# Mutating a helical minibinder against an XRE family regulator

The starting design was a 94-residue minibinder that rested its first and fourth helices on an XRE family transcriptional regulator from Rhodobacterales. All structures and binding effects described here came from computation rather than experiment.

Target sequence: MSDVQESDWYSEEAATLGDRIAGAREAAGLGQKELARRLGVNNETLAKWEEDRSEPRANRIQMLAGVLGVSLSWLLTGRGEGPDGPADAPLDEGIAELLDEVRQLQTQITRAAARLGQAEKALRRRLRESA

Starting design: STEEARIRLKKLIERLIYILKKLGNAKAEIKELRKIYSKLKKGGIKELIKAIIIVLEIIKKVLKKYKDSPKNRKAYRALERLYKKFVYLLKELE

Modelled complex:
């Protein structure tokens, strides 16, 4: 008899980025309308992401990770910190230090991506105003 | 285009088969899906639409079988999301 394992239903074989967004949103107890509001996008945009009809840009993926309480790597691949938390045992002190460093680097990347997004938005505004 | 839709449909069916294998107890459904998959390398838009309709019926049958199973709740949600993707693809082709 096949045992339905608590297997990773969010692996790349079983799920898309949109599926992982939807799954994490449901685990956080959020409707699409509420998540869209927190992200500053309309409902249709979020629905398209979850249905794989479009993909969020990098800055939106990082916002999603933050709002949904999952790691960027989990959203992108299904590996890492998902809505159910890490799958592994308590951490050694040395490993904990490395994870802190990884988290700090991830924060730096998130801030750089946000700055890039802001710069793109400002450039587009100036180009429209110059027309 | 028809070829874009064919590729998308094949990929959705591959994911469905993978999910059903993990879920278990779906050998008849998987056999039927593989038969549909093998026929997709040719045919036009009408054949793609027919295939999607058959796949949707298969997913409905599986969803009904597991509707009230707490053990399979994550699998059930994965199937529901996949069902919606087949529905959306069908609407794009019609």
């Amino acid at each position: 008899m096949s045992d339905v394992q608590e297997s990773d239903w969010y692996s790349e074989e079983a799920a898309t980025l949109g599926d992982r967004i939807a799954g994490a949103r449901e685990a956080a107890g959020l409707g699409q309308k509420e998540l869209a509001r927190r992200l500053g996008v309309n409902n249709e945009t979020l629905a398209k992401w979850e249905e794989d009809r479009s993909e969020p840009r990098a800055n939106r993926i990082q916002m999603l990770a933050g709002v949904l309480g999952v790691s960027l790597s989990w959203l992108l691949t299904g590996r890492g910190e998902g809505p159910d938390g890490p799958a592994d045992a308590p951490l050694d002190e040395g490993i904990a230090e490395l994870l802190d460093e990884v988290r700090q680097l991830q924060t730096q990347i998130t801030r750089a991506a946000a700055r890039l997004g802001q710069a793109e938005k400002a450039l587009r505004r100036r180009l429209r105003e110059s027309a | 285009s028809t070829e874009e839709a064919r590729i998308r449909l094949k990929k959705l069916i591959e994911r469905l088969i993978y999910i059903l294998k993990k879920l278990g107890n779906a050998k008849a459904e998987i056999k039927e899906l593989r038969k549909i998959y093998s026929k997709l390398k040719k045919g036009g838009i009408k054949e793609l639409i027919k295939a999607i309709i058959i796949v949707l019926e298969i997913i409905k049958k599986v969803l009904k079988k597991y509707k009230d199973s707490p053990k399979n709740r994550k699998a059930y949600r994965a199937l529901e999301r996949l069902y919606k993707k087949f529905v959306y693809l069908l609407k794009e082709l019609e």

On helix 1 of the binder, R15, Y18, I19 and K22 lay along a target loop containing W9, E13, A14 and A15. On helix 4, K74 and A75 also touched target W9. This helix supplied the salt bridges, pairing K74 with target D84, R81 with target D19 and E26, and K85 with target D19 and D52. Binder Y88 lay against target R53 and hydrogen-bonded to it.

Each mutant was built from the best design so far, called the current lead, and compared with it. Mutations always refer to the binder.

## K85H

The binder was modified through K85H on helix 4, and its predicted affinity fell. K85 had hydrogen-bonded to target T16 and bridged target D19 and D52, whereas the mutant could not be placed on the target with confidence. Histidine is shorter than lysine and mostly neutral, so it was probably a poor partner for these acids. The starting design remained the current lead.

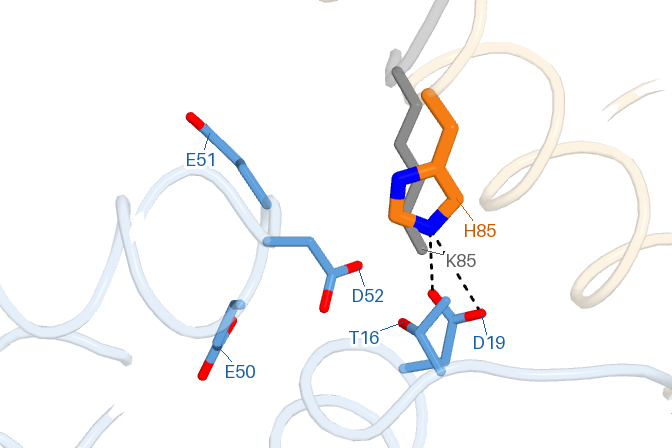
K85H near target T16, D19, E50, E51 and D52, with the old side chain in gray, the new one in orange and target residues in blue. Here and below, any dashes link polar atoms that lie close in one sampled model; some don't hold up in repeat predictions, and the text doesn't count them.

## L12R and Y88W

The next change combined L12R on helix 1 with Y88W on helix 4, and the modelled hold on the target tightened. L12 had made no lasting contact, and R12 only grazed target E51 and D52. W88 still lay against target R53, but its hydrogen bond went to target E51, which it also touched. Binder K85 gained packing against target E51 and D52.

Both an added positive charge and a broader ring could suit this acidic patch, so neither could be credited alone. The double mutant became the current lead.

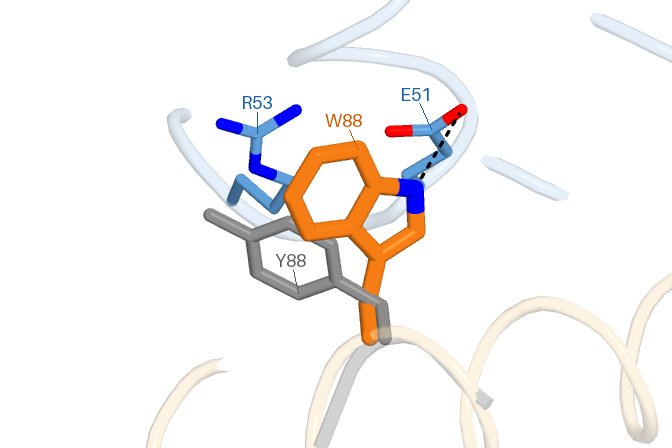
Y88W beside target E51 and R53.

## A28K

For A28K on helix 2, predicted binding was essentially flat. Neither alanine nor lysine made a lasting contact, so the added charge apparently lay too far from the target to matter. The mutation was not kept.

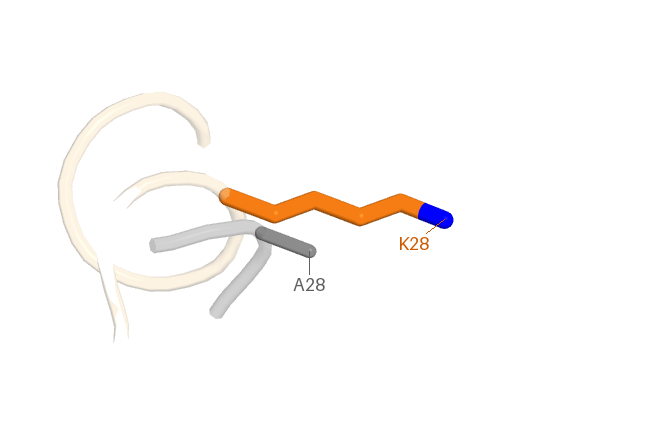
A28K, with no target residue close enough to be drawn.

## R77Y

Introducing R77Y on helix 4 lowered predicted binding. In the current lead, R77 formed a salt bridge with target E26, while tyrosine found no stable partner. Losing that charge pair was the likely cost, and R77 stayed.

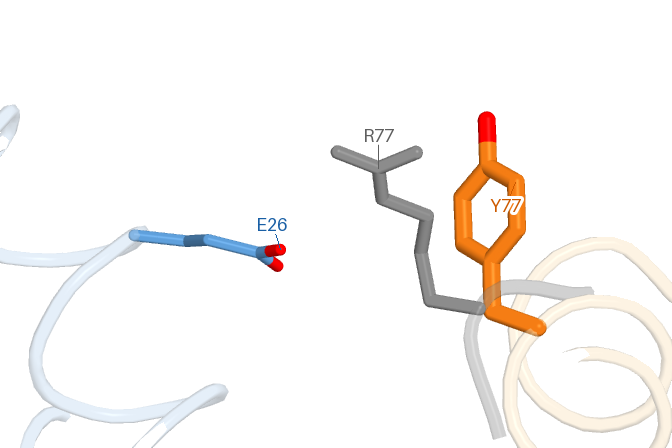
R77Y near target E26.

## A75P

Placing A75P in helix 4 raised the binder's computed affinity. Both alanine and proline rested against target W9, so the contacts alone did not explain the gain. Proline often disrupts helices, but its compact ring can sit well on an aromatic face and may have done so here. This mutant became the current lead.

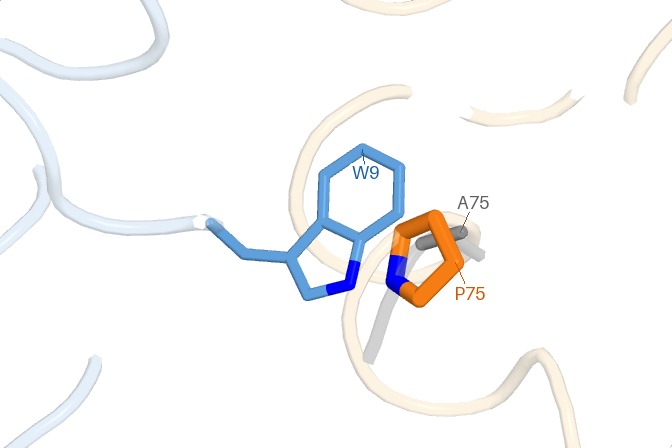
A75P against target W9.

## K22Y

With K22Y on helix 1, predicted affinity fell sharply. K22 had lain against target D8 and W9 and formed a salt bridge with D8, but tyrosine kept only the W9 contact.

The changes spread across the interface. Binder Y18 left target E13 for target V4 and W9, and binder I19 lost target A14. Binder K74 gained target Y10 but gave up its bridge to target D84. A bulky neutral ring seemed both to remove a charge pair and to disturb the fit, and the mutation was dropped.

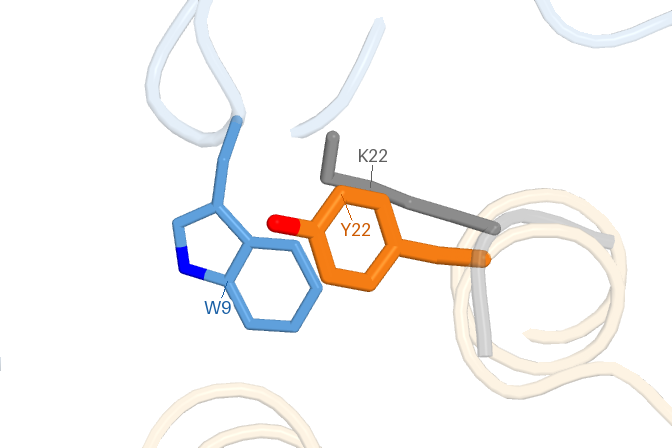
K22Y beside target W9, with the old binder laid onto the new pose.

## K22N

The change to K22N also loosened the modelled hold, though less severely. Asparagine hydrogen-bonded to target S2 and touched target V4 and W9, but the bridge to target D8 was gone, and binder I19 again lost target A14. New hydrogen bonds apparently could not replace a long, positive side chain, so K22 stayed.

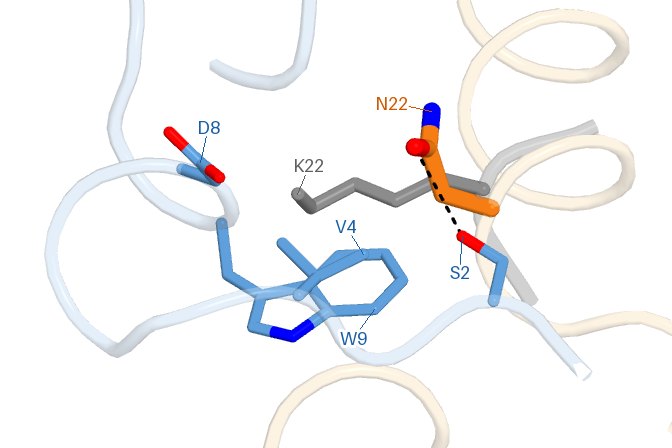
K22N among target S2, V4, D8 and W9.

## Y18F and W88Y

For Y18F on helix 1 together with W88Y on helix 4, predicted binding was down. F18 kept the contacts that tyrosine had made with target E13 and A14. Y88 retained packing and a hydrogen bond with target E51 but no longer lay against target R53. The smaller ring at position 88 offered a plausible explanation, although the missing hydroxyl at position 18 could also have mattered. Neither mutation was kept.

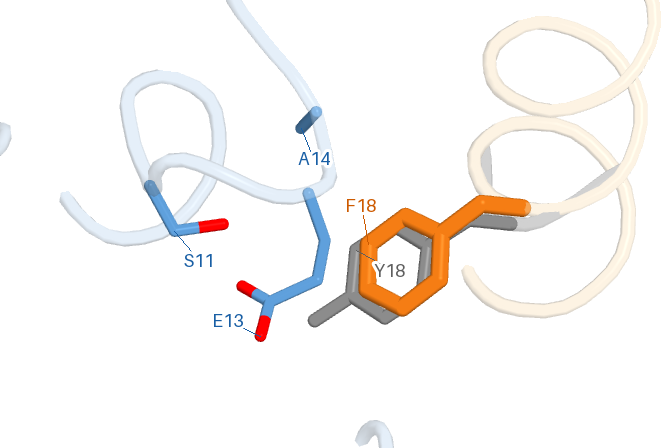
Y18F near target S11, E13 and A14.

## P75I

Introducing P75I greatly lowered predicted binding. Isoleucine still touched target W9, but helix 1 changed its grip. Binder R15 gained backbone hydrogen bonds to target W9 and A14 and a salt bridge to target D19. Meanwhile, binder Y18, I19 and K22 lost packing against target E13, A14 and D8, respectively.

Since alanine and proline had both fared better, the larger, branched side chain probably crowded the site. P75 was retained.

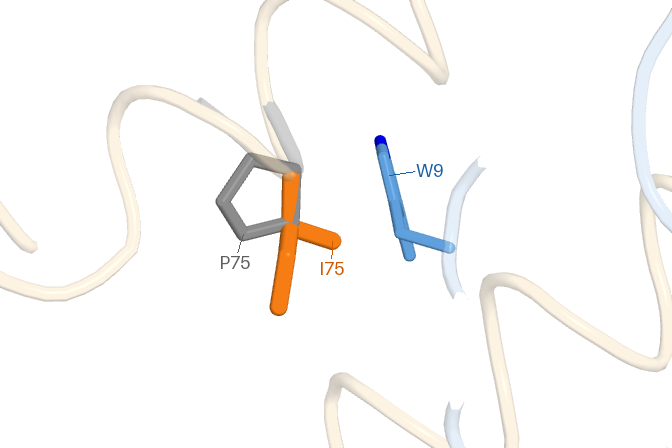
P75I beside target W9, with the old binder laid onto the new pose.

## K74R and R81N

Bringing K74R and R81N into helix 4 sharply reduced computed affinity. K74 had touched target W9 and bridged target E6 and D84, while R81 had bridged target D19 and E26. The double mutant had no reliably modelled position on the target. Because K74R preserved charge and R81N removed it, the latter was the more natural suspect, but the pair could not separate their effects. Both were discarded.

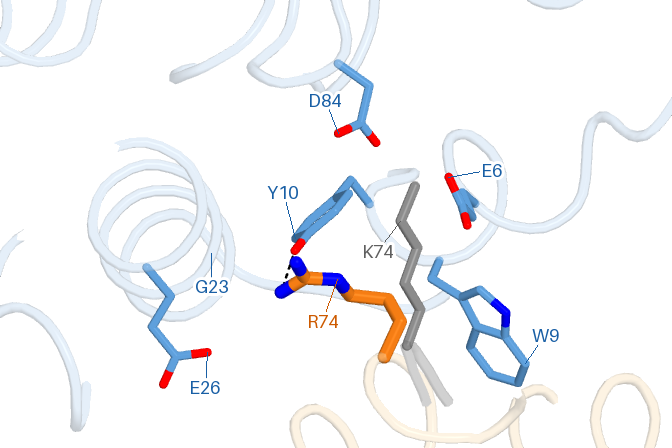
K74R near target E6, W9, Y10, G23, E26 and D84.

## R81I

When the binder was modified through R81I alone, its predicted affinity again fell steeply, and its placement was uncertain. Isoleucine could not replace the salt bridges to target D19 and E26. This supported a need for a long, positive side chain at position 81, while leaving the effect of K74R unresolved. R81 stayed.

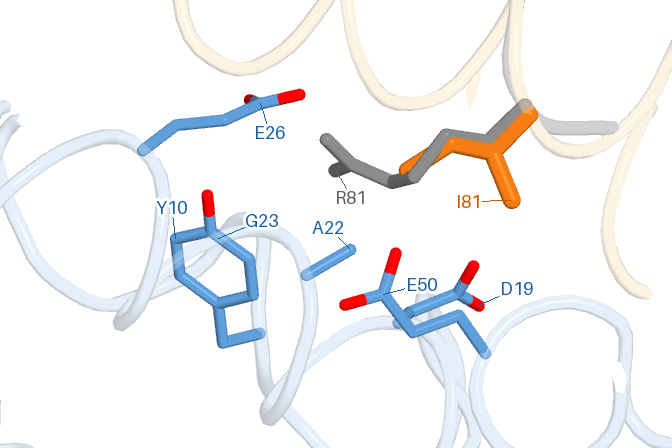
R81I near target Y10, D19, A22, G23, E26 and E50, with the mutant laid onto the earlier design's pose.

## R12W

The change to R12W made the modelled hold much looser. R12 had only brushed target D52, and tryptophan made no lasting contact. However, binder K85 and W88 both lost their packing against target E51, and W88 lost its hydrogen bond there too. The bulky ring may have unsettled these neighbours, or the arginine's charge may have helped at a distance. R12 was kept.

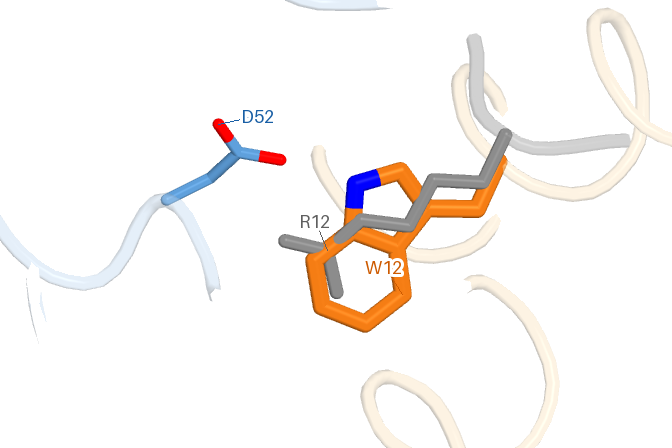
R12W near target D52.

## K22R

For K22R, predicted binding was about level. Arginine preserved the packing against target D8 and W9 and the salt bridge to D8, and added contact with target Q5. Set beside the tyrosine and asparagine mutants, this suggested that length and positive charge mattered most here. With no clear gain, the current lead kept K22.

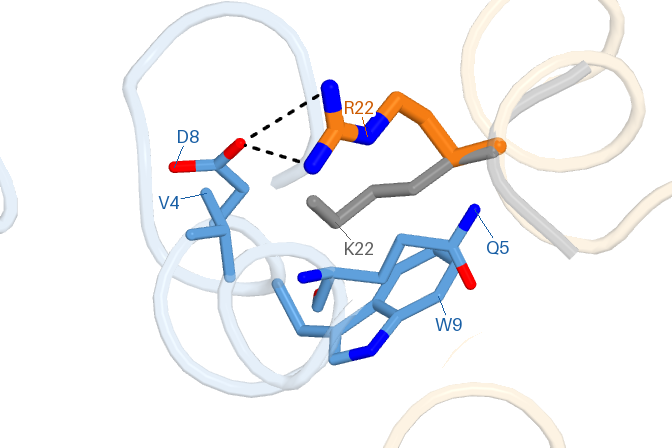
K22R among target V4, Q5, D8 and W9.

## A78L

Introducing A78L on helix 4 greatly raised predicted binding. Alanine had made no lasting contact, whereas leucine reached target W9, A15 and D19. Binder K74 gained packing against target Y10 and binder R81 against target A22, although binder W88 lost its packing against target E51.

Leucine probably filled a gap between the helix and the target, burying nonpolar surface while leaving room for the nearby salt bridges. This mutant became the current lead.

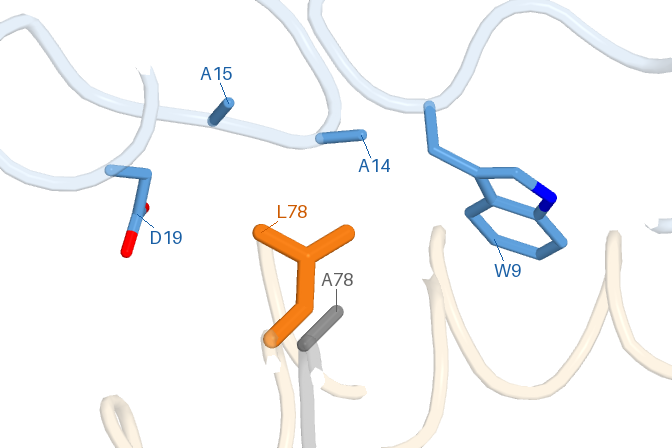
A78L among target W9, A14, A15 and D19.

## I19V and L78F

Combining I19V on helix 1 with L78F on helix 4 sharply lowered computed affinity. The shorter V19 kept target W9 but lost target A14. F78 retained leucine's partners and also reached target Y10 and A14.

Elsewhere, binder R81 gained a hydrogen bond to target Y10 but lost its bridge to target D19. Binder K74 lost contact with target Y10, and binder W88 lost its hydrogen bond to target E51. Phenylalanine may have overfilled the gap, though valine could have shared the blame. Neither mutation was kept.

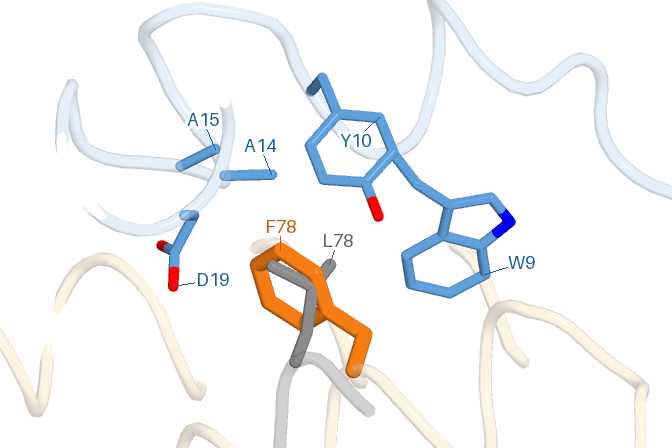
L78F among target W9, Y10, A14, A15 and D19.

## K84H

With K84H on helix 4, predicted affinity held roughly steady. K84 had only skimmed target E51, and histidine made no lasting contact. Unlike its neighbour K85, this lysine seemed to contribute little. The current lead was unchanged.

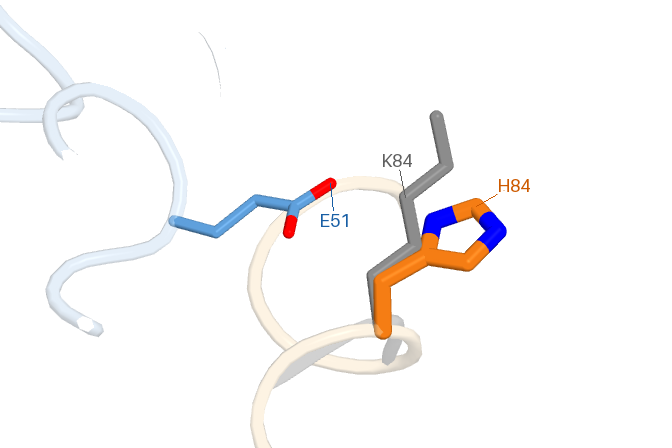
K84H near target E51.

## The final design

The best design carried L12R, A75P, A78L and Y88W. Its interface was modelled with confidence, and it was predicted to bind far better than the starting design.

Final design: STEEARIRLKKRIERLIYILKKLGNAKAEIKELRKIYSKLKKGGIKELIKAIIIVLEIIKKVLKKYKDSPKNRKPYRLLERLYKKFVWLLKELE

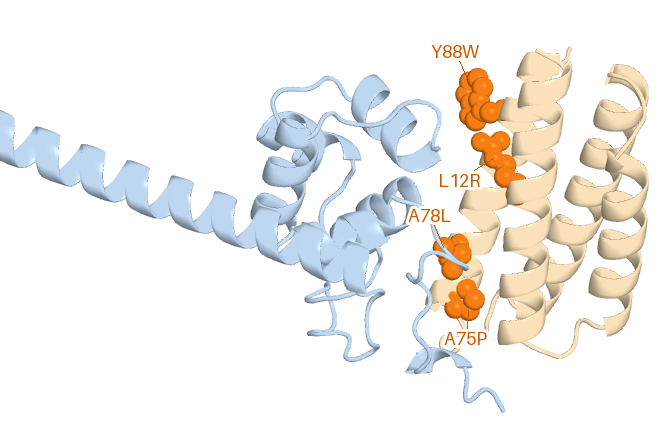
The final complex, with the target in pale blue, the binder in pale orange and side chains that differ from the start as orange spheres.

## What the predictions favored

The predictions favored closely fitted packing around target W9 and the loop following it. Binder R15, Y18, I19 and K22 lined this loop, while helix 4 did best with a compact proline at position 75 and a leucine at 78. Isoleucine at 75 was disfavored, as was phenylalanine at 78 when paired with valine at 19.

Around this patch, the target's acids favored long, positive side chains. These were lysine or arginine at binder position 22 near target D8, R77 facing target E26, R81 between target D19 and E26, and K85 between target D19 and D52. Binder K74 also bridged target D84, though it was never changed alone. Near target E51 to R53, the preferred combination was binder R12 with W88, while binder positions 28 and 84 tolerated the changes tried.

The changes to avoid were neutral replacements for well-placed salt bridges and excess bulk at binder position 12 or beside target W9. Even mutants that gained new contacts were predicted to bind less well when they gave up established ones.